# Working along a nanobody loop against a RelE/ParE toxin

The target was a toxin of the RelE/ParE family, from a type II toxin-antitoxin system in Asticcacaulis. The site was a strand near its N-terminus and the faces of two neighboring helices. Nothing here was measured: every structure and outcome is a computed prediction.

Target sequence: MSAVKFSLSRQAEHDIREIEDYSAHRGSDKKAADYVRGLFAAFEKLAQRPGIGRARPDIPPPYLVYTVGSHLIIYRYNPKLECVEILNVLHPAMDIEKRLSEAIKEVHKGDADGTR

Starting nanobody: QVQLVESGGGSVQAGGSLRLSCAASGSTSSLNAMAWFRQAPGKGREGVAVIRSGTYYADAVKGRFTISQDNAKNTLYLQMNSLKPEDTAMYYCAATTNVFGEGIIFRDYVYNYWGQGTQVTVSS

A model of the two together, with the target as the first chain:
Amino acid sequence: MSAVKFSLSRQAEHDIREIEDYSAHRGSDKKAADYVRGLFAAFEKLAQRPGIGRARPDIPPPYLVYTVGSHLIIYRYNPKLECVEILNVLHPAMDIEKRLSEAIKEVHKGDADGTR
Amino acid sequence: QVQLVESGGGSVQAGGSLRLSCAASGSTSSLNAMAWFRQAPGKGREGVAVIRSGTYYADAVKGRFTISQDNAKNTLYLQMNSLKPEDTAMYYCAATTNVFGEGIIFRDYVYNYWGQGTQVTVSS
Repeated sequence: MSAVKFSLSRQAEHDIREIEDYSAHRGSDKKAADYVRGLFAAFEKLAQRPGIGRARPDIPPPYLVYTVGSHLIIYRYNPKLECVEILNVLHPAMDIEKRLSEAIKEVHKGDADGTR
Repeated sequence: QVQLVESGGGSVQAGGSLRLSCAASGSTSSLNAMAWFRQAPGKGREGVAVIRSGTYYADAVKGRFTISQDNAKNTLYLQMNSLKPEDTAMYYCAATTNVFGEGIIFRDYVYNYWGQGTQVTVSS
């Protein structure tokens, strides 16, 4: 499984830092880190089996959803790069449509600028 | 799979130097970043230095520690100069195949391969 990998969008990285900060404020630095490690274990699982997420009507193709703890992982498989691209990590109470729209726009902006 | 084995730890007096090595084996061509972390007793594991497209250092070690690698030998190094008692910790080599931004390169959760660690003890 040495070729299995994932990448984090800029928004996904931001989401993870917000989750870590929130969890540390409500609990401890160790509990926050343990929760985030669970998210990263899920990213690894998705990299190994990209098809285990669900399509949802409110999530534009080709993005799928996978639930871990209290959060939804929004991702896609990029077959050209053989990589799972993590777009966002969102709590269900958030305005999911708005958050995805901004994250998708940011990803397309990076592609247009020649970011590989 | 990647295996990481650290060496070079030991005891030294304050002001001294040590050089840590990390031998990497297995599917090393897929690695995106390598790093050194450390953990003092009763404390969390903290990032010390990272190498990928460039080199990055924690503030506490800037100017004293140098991370480098020898790709021909698949070996990561940490040269530690001007050692202080607060540098006393178990030092770990870490690596990852995954892609992420610079904002989290010092977080241990972005690294998916770890060595067993080598102890560094700095006495005053």

Numbering is sequential along each chain, with no antibody scheme applied. The target's strand ran from Lys5 to Leu8. One helix supplied Glu13, His14, Ile16, Arg17 and Glu20, and the other Val36, Arg37, Phe40 and Glu44. The nanobody met them with its CDR3 loop, where all substitutions lay unless noted. Each step was built on the best design so far, the baseline, and compared with it.

## G101S + G103R

The binder's Gly101 and Gly103 both hydrogen-bonded to target Glu13 through their backbones. The variant was predicted to bind about as strongly as the baseline, which stayed. Ser101 added a hydrogen bond to Glu13, but Arg103 lost its own and sat near the target's Arg10 and Arg17. Charge repulsion may have offset any benefit.

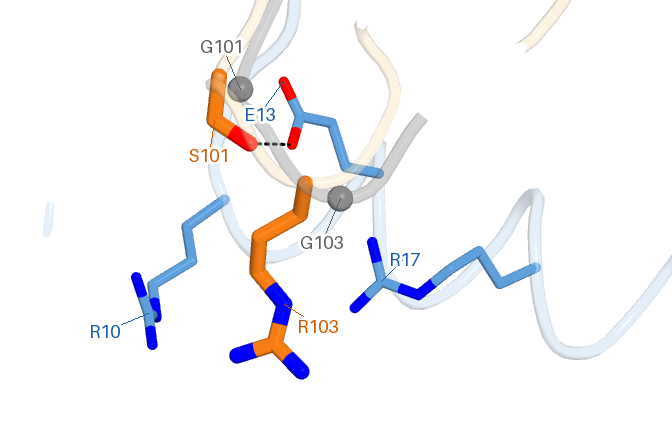
G101S + G103R near target Arg10, Glu13 and Arg17, with old side chains gray, new ones orange and target residues blue. Here and below, any dashes link polar atoms that lie close in one sampled model; the text follows the consensus of the predictions, so the two can differ.

## V99D

The binder's Val99 paired backbone to backbone with target Phe6 and Leu8 and rested against Ser7. After V99D the modelled interface was plausibly as stable as before, and valine stayed. Asp99 kept all these contacts, probably because backbone pairing asks little of the side chain.

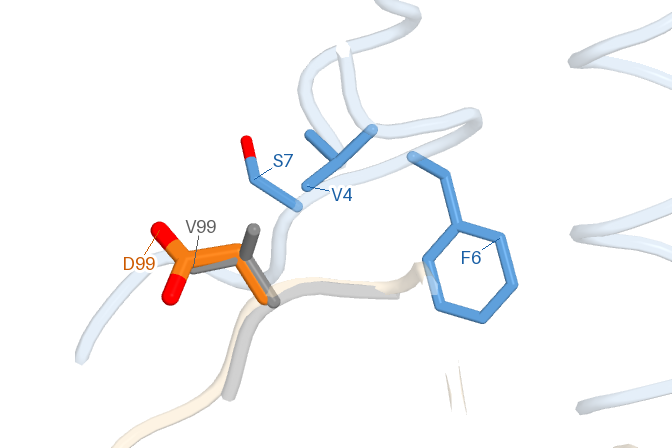
V99D beside target Val4, Phe6 and Ser7.

## F100W + G101S

The binder's Phe100 leaned on target Leu8, and Gly101 bonded to Glu13. I read the prediction as a loss for binding, and the pair was dropped. Trp100 only grazed Leu8 and Glu13. Ser101 again added a hydrogen bond to Glu13, but binder residues 103 and 104 lost theirs. The larger ring may have disturbed the loop, though it was never tried alone.

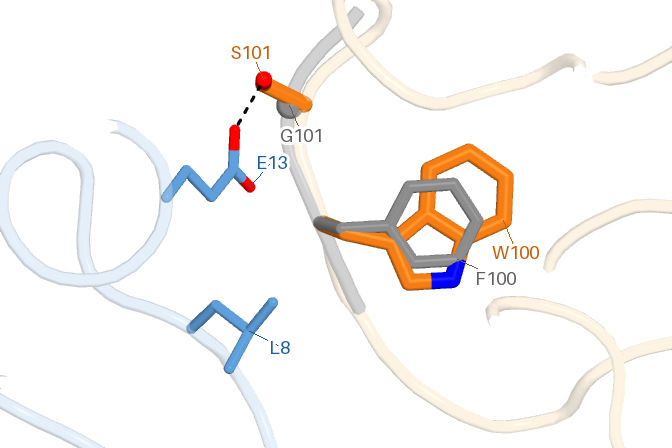
F100W + G101S with target Leu8 and Glu13.

## G101L

Here binder Gly101, with its backbone bond to target Glu13, changed alone. Predicted binding matched the baseline, so glycine remained. Leu101 kept the bond and reached target Arg10, while binder Phe100 slipped off Leu8. There seemed to be room for a side chain, but little reward.

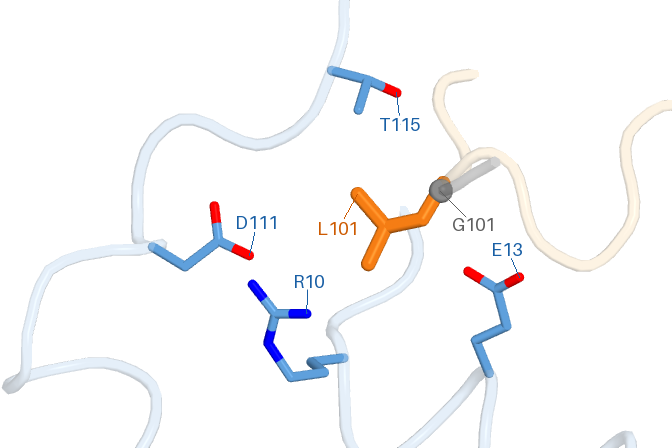
G101L among target Arg10, Glu13, Asp111 and Thr115.

## D108L + N112H

The binder's Asp108 formed a salt bridge with target Arg37, and Asn112 hydrogen-bonded to Glu44. The computed interface came out far less stable, and neither substitution was kept. Leu108 found no lasting partner, and His112 only brushed Glu44. Leucine cannot answer arginine's charge, so the broken salt bridge is a likely contributor.

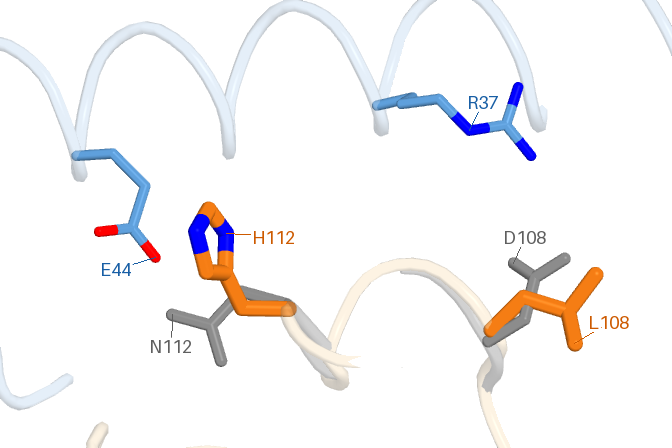
D108L + N112H with target Arg37 and Glu44.

## S30H + G103F + I104G + D108T

The binder's Ser30, in CDR1, had no steady contact. Gly103 and Ile104 bonded to target Glu13, Ile104 also lay against Glu13 and Arg17, and Asp108 paired with Arg37. To my eye this was a predicted setback, and the baseline held. Phe103 settled against target Ile16, Arg17 and Phe40, but His30, Gly104 and Thr108 held on to nothing, and binder Tyr109 let go of Glu20. Those losses probably outweighed the new packing.

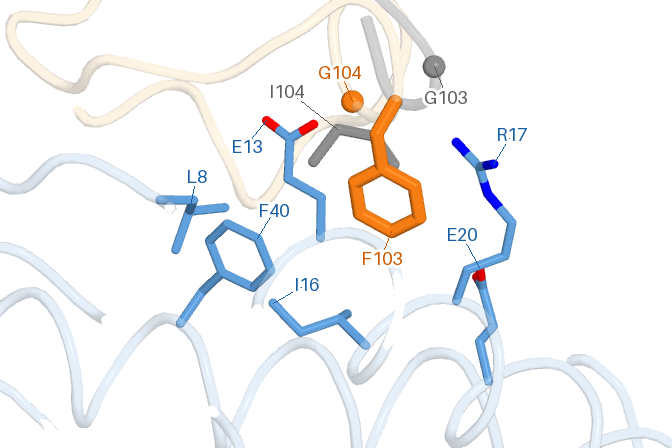
G103F and I104G among target Leu8, Glu13, Ile16, Arg17, Glu20 and Phe40.

## N98W + V99W + G101K + G103E

The binder's Asn98 lay against target Phe6 and hydrogen-bonded to its backbone and to Glu44. Val99 paired with the strand, and both glycines bonded to Glu13. Expected binding strength was about unchanged, and the set was not adopted.

Trp98 kept the Glu44 bond and spread over Phe6 and Phe40. Lys101 reached Arg10 and the Leu8 backbone, while Glu103 lay along Glu13, His14 and Arg17, hydrogen-bonding to His14. However, positions 98 and 99 lost their bonds to the strand's backbone, so gains and losses may have cancelled.

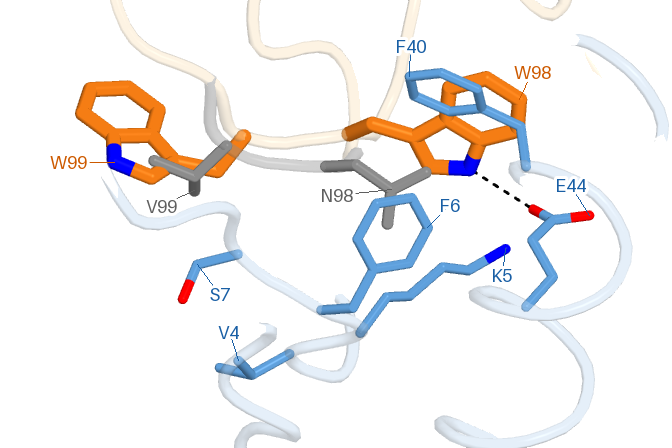
N98W and V99W near target Val4, Lys5, Phe6, Ser7, Phe40 and Glu44.

## N98T

This step changed only binder Asn98, the link between the target's Phe6 backbone and Glu44. The modelled interface was plausibly less stable, so asparagine stayed. Thr98 still touched Phe6 but made neither hydrogen bond. It was probably too short to bridge strand and helix, whereas tryptophan had still reached Glu44.

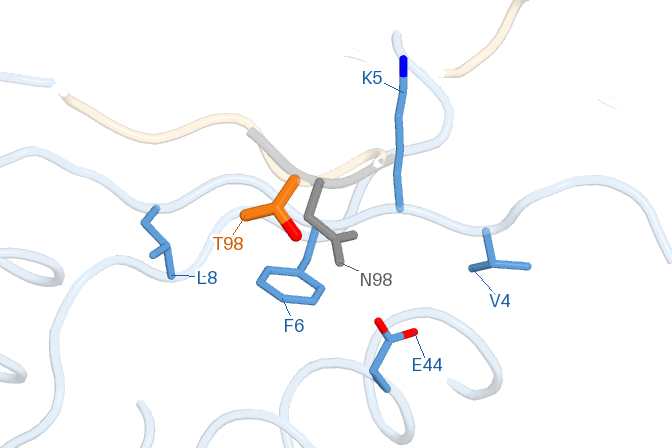
N98T with target Val4, Lys5, Phe6, Leu8 and Glu44.

## N98D + G101A + D108Y + Y109H

The binder's Asn98 held target Phe6 and Glu44, Gly101 held Glu13, and Asp108 held Arg37. Tyr109 hydrogen-bonded to Glu20 and lay against Val36, Arg37 and Phe40. I took the result as a heavy predicted loss, and the set was discarded. No reliable binding pose emerged, so there were no contacts to interpret. Placing an acid near Glu44 while removing Arg37's partner could have contributed.

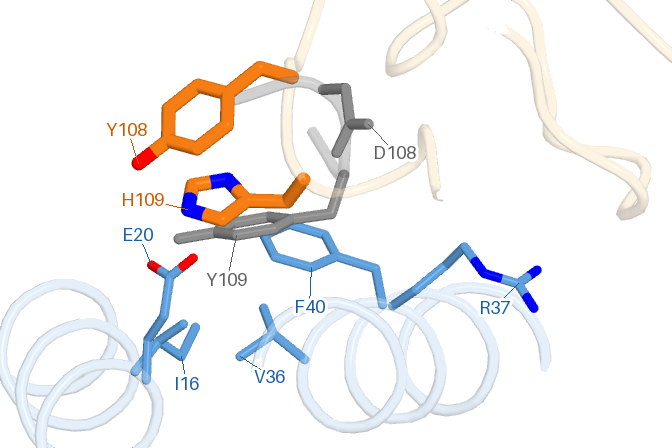
D108Y and Y109H with target Ile16, Glu20, Val36, Arg37 and Phe40.

## G103N

The binder's Gly103 offered target Glu13 only a backbone hydrogen bond. With asparagine, binding was predicted to be about as strong, and the baseline stood. Asn103 merely skimmed Glu13 and Arg17, and both it and binder Ile104 lacked their backbone bonds to Glu13. Those bonds were apparently not essential.

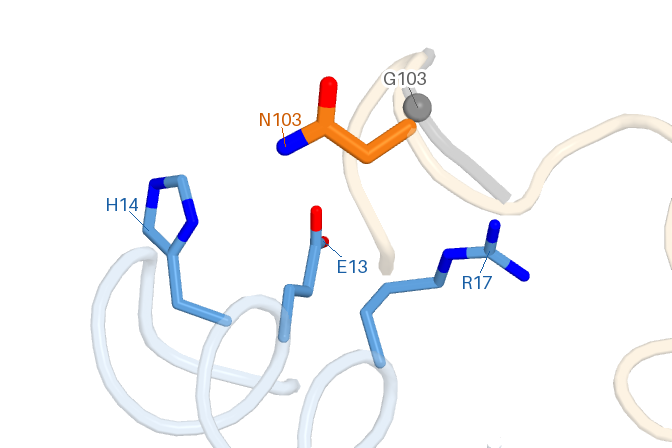
G103N beside target Glu13, His14 and Arg17.

## G103L

The same binder glycine, bonded to target Glu13, now became leucine. The computed interface was plausibly more stable, and G103L entered the baseline. Leu103 kept the backbone bond and lay across Glu13, His14 and Arg17. Charged side chains have hydrocarbon stems, and covering these likely paid off, even though binder Ile104 lost its Glu13 bond and Phe100 loosened from Leu8.

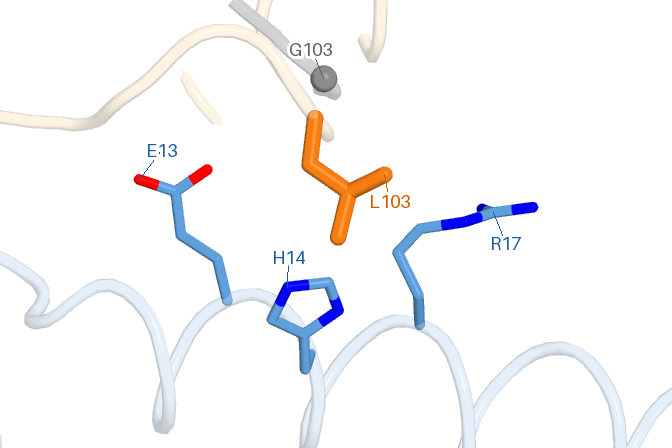
G103L against target Glu13, His14 and Arg17.

## Y109R

In this baseline, binder Tyr109 nestled against target Ile16, Glu20, Val36 and Phe40 and hydrogen-bonded to Glu20. As I see the prediction, Y109R hurt binding, and tyrosine stayed. Arg109 touched Phe40 but also Arg37, another positive charge. The pose shifted, costing binder Asn98 its bond to Glu44 and Leu103 its bond to Glu13. Repulsion and the missing ring could both explain this.

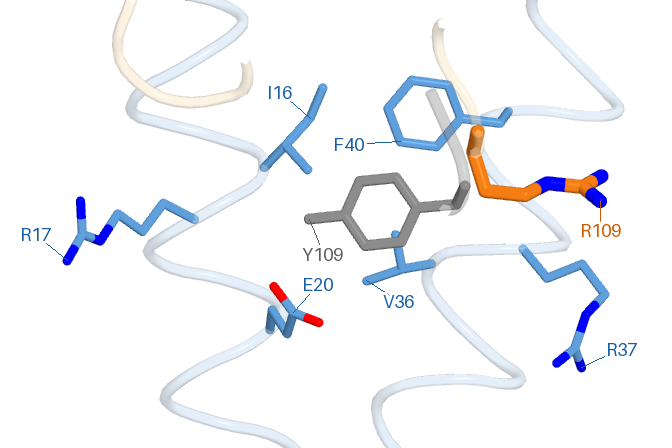
Y109R among target Ile16, Arg17, Glu20, Val36, Arg37 and Phe40.

## F100Y

By now binder Phe100 only grazed target Leu8 and Glu13. The tyrosine variant was predicted to bind more weakly and was set aside. Tyr100 actually made fuller contact, with Phe6, Leu8 and Phe40, while binder Leu103 came off Arg17. As with tryptophan, extra bulk may have nudged the loop, and a hydroxyl may be unwelcome among nonpolar residues.

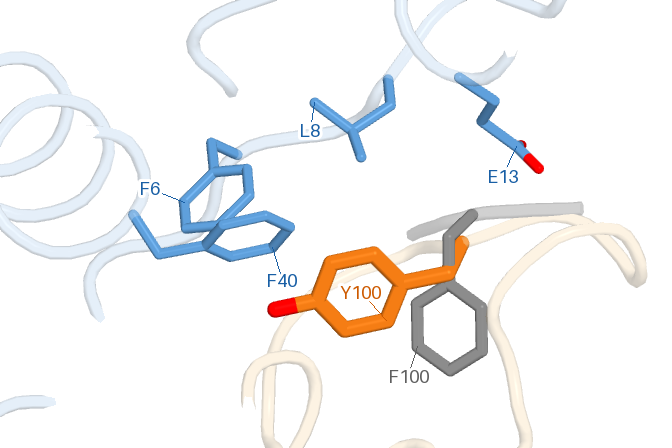
F100Y with target Phe6, Leu8, Glu13 and Phe40.

## T97S + V99I

The binder's Thr97 lightly touched target Lys5, while Val99 paired with Phe6 and Leu8 and rested on Ser7. The modelled interface looked more stable, and both substitutions joined the baseline. Ile99 preserved the pairing and extended its packing to Lys5, while Ser97 only brushed Val4 and Lys5. Isoleucine suits strands and offers more surface than valine, but either change could have been responsible.

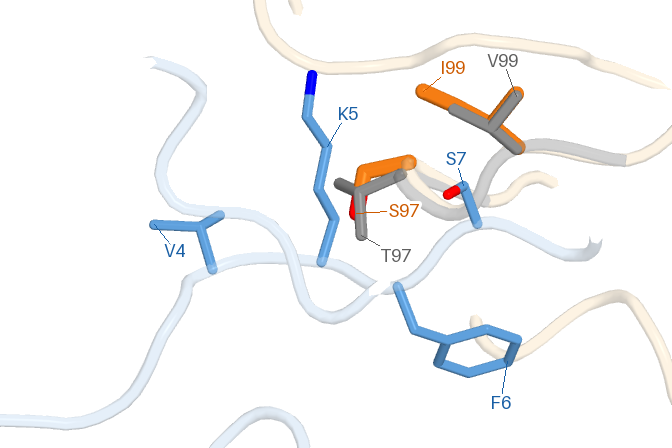
T97S + V99I along target Val4, Lys5, Phe6 and Ser7.

## T96S

The binder's Thr96 had no lasting contact with the target. I would call T96S a predicted non-event for binding, and it was not carried forward at this step. Ser96 stayed clear of the target too, so the missing methyl group probably mattered little.

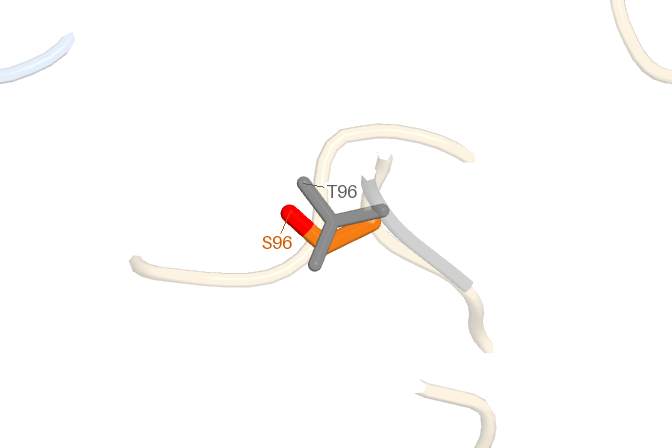
T96S, with no target residue near enough to draw.

## L103I + Y109F

The binder's Leu103 covered target Glu13, His14 and Arg17, and Tyr109 linked Ile16 and Glu20 with Val36 and Phe40. Predicted binding was weaker than the baseline's, and the pair was rejected. Ile103 reproduced leucine's contacts. Phe109 lay against Val36, Arg37 and Phe40 but left Ile16 and Glu20, and binder Ile104 came off Arg17. The missing hydroxyl is my main suspect, although this pair did not isolate it.

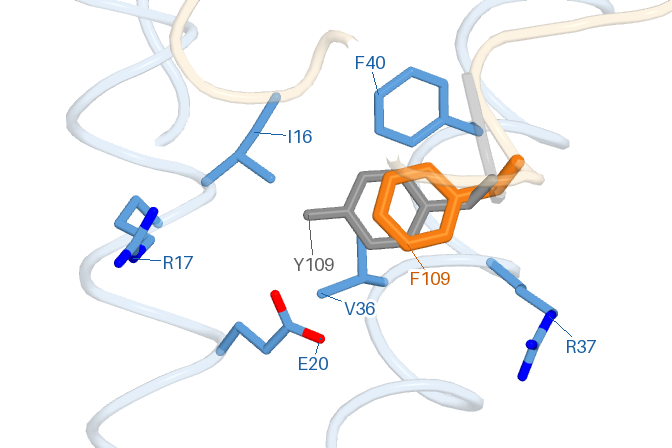
Y109F among target Ile16, Arg17, Glu20, Val36, Arg37 and Phe40.

## N98I + Y109I + V110Y + N112K

The binder's Asn98 and Asn112 hydrogen-bonded to target Glu44, with Asn98 also holding Phe6. Tyr109 spanned the helices, and Val110 sat against Phe40. The interface was predicted to be far less stable, and the baseline stayed. The variant had no dependable pose, perhaps because so many anchors changed together, and no single substitution can be blamed.

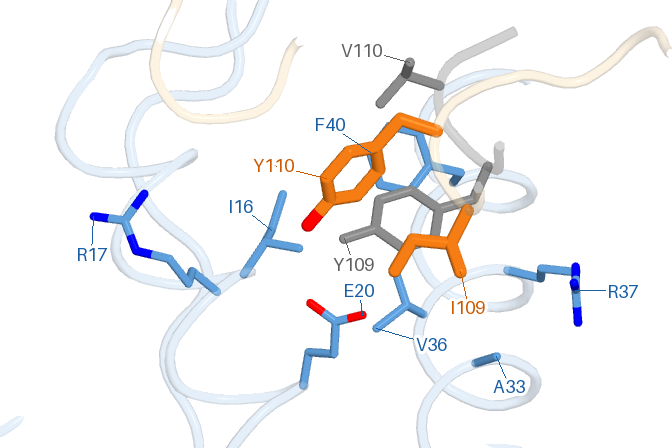
Y109I and V110Y near target Ile16, Arg17, Glu20, Ala33, Val36, Arg37 and Phe40.

## V110F

This time binder Val110, resting on target Phe40, changed alone. By my reading, V110F was a large predicted loss for binding, so valine remained. Phe110 reached Phe6 and Leu8 as well as Phe40, while binder Leu103 lost touch with Arg17. The contacts hardly explain so large a drop, though the ring may have crowded the loop.

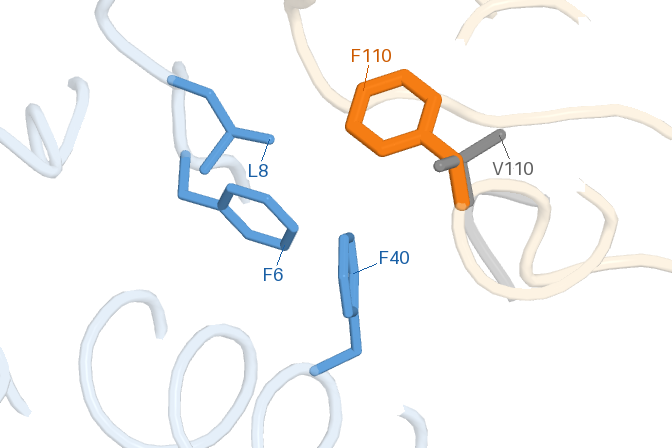
V110F with target Phe6, Leu8 and Phe40.

## R52K + T96S + E102D + I104L

The binder's Arg52, in CDR2, and Thr96 had no steady target contact. Glu102 grazed target Glu13, and Ile104 lay against Glu13 and Arg17. The variant was predicted to bind more strongly and became the baseline.

Leu104 traded Arg17 for the nonpolar Ile16 while staying on Glu13. Binder Phe100 returned to Leu8, and Asn112 lost its Glu44 bond. Lys52 and Ser96 remained out of contact, and Asp102 still only grazed Glu13. Better hydrophobic packing is a plausible explanation, but the credit belongs to the set.

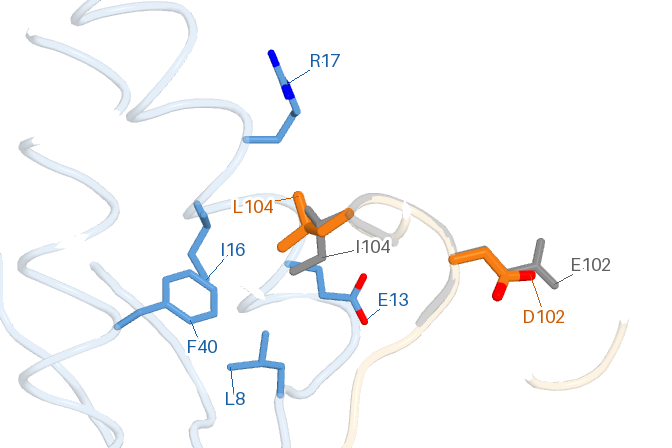
E102D and I104L near target Leu8, Glu13, Ile16, Arg17 and Phe40.

## The final design

The best design carried R52K + T96S + T97S + V99I + E102D + G103L + I104L. Its interface was modelled with confidence, and its predicted binding was far better than the starting nanobody's.

Final nanobody: QVQLVESGGGSVQAGGSLRLSCAASGSTSSLNAMAWFRQAPGKGREGVAVIKSGTYYADAVKGRFTISQDNAKNTLYLQMNSLKPEDTAMYYCAASSNIFGDLLIFRDYVYNYWGQGTQVTVSS

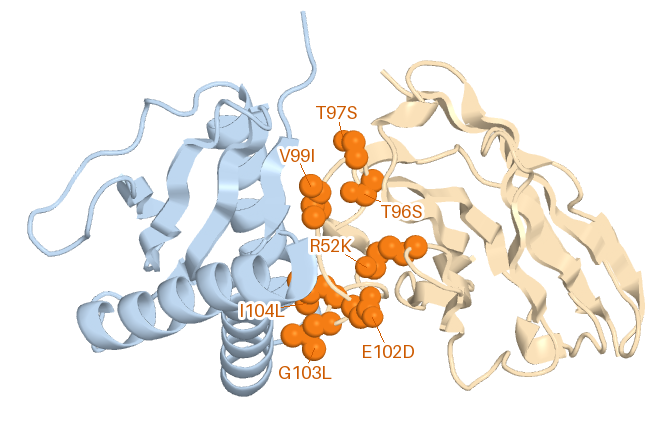
The final complex, with the target pale blue, the binder pale orange and side chains that differ from the start as orange spheres.

## What this target wants from a binder

Along the target's strand, the predictions favored backbone pairing with Phe6 and Leu8 through binder position 99, which tolerated different side chains and ended as isoleucine. Position 98 did best when it reached target Glu44, as asparagine did while also bonding to the Phe6 backbone. At 100, phenylalanine fared better than larger rings, while 101 was permissive.

On the target's first helix, they favored leucine at binder position 103, covering Glu13, His14 and Arg17, the only gain traced to a single substitution. Leucine at 104, against Ile16, belonged to a favorable set. Across the two helices, the preferred arrangement was binder Tyr109 bonding to target Glu20 and packing on Val36 and Phe40, with a compact Val110 beside Phe40. Salt bridges from binder Arg107 to Glu20 and Asp108 to Arg37 completed it. Arg107 was never varied, and every variant lacking Asp108 fared worse, though always with other changes.

The predictions argued against threonine at binder position 98, a positive charge at 109 near target Arg37, and replacing several anchors at once. They also warned against adding bulk at 100 or 110, where touching more of the target came with weaker predicted binding.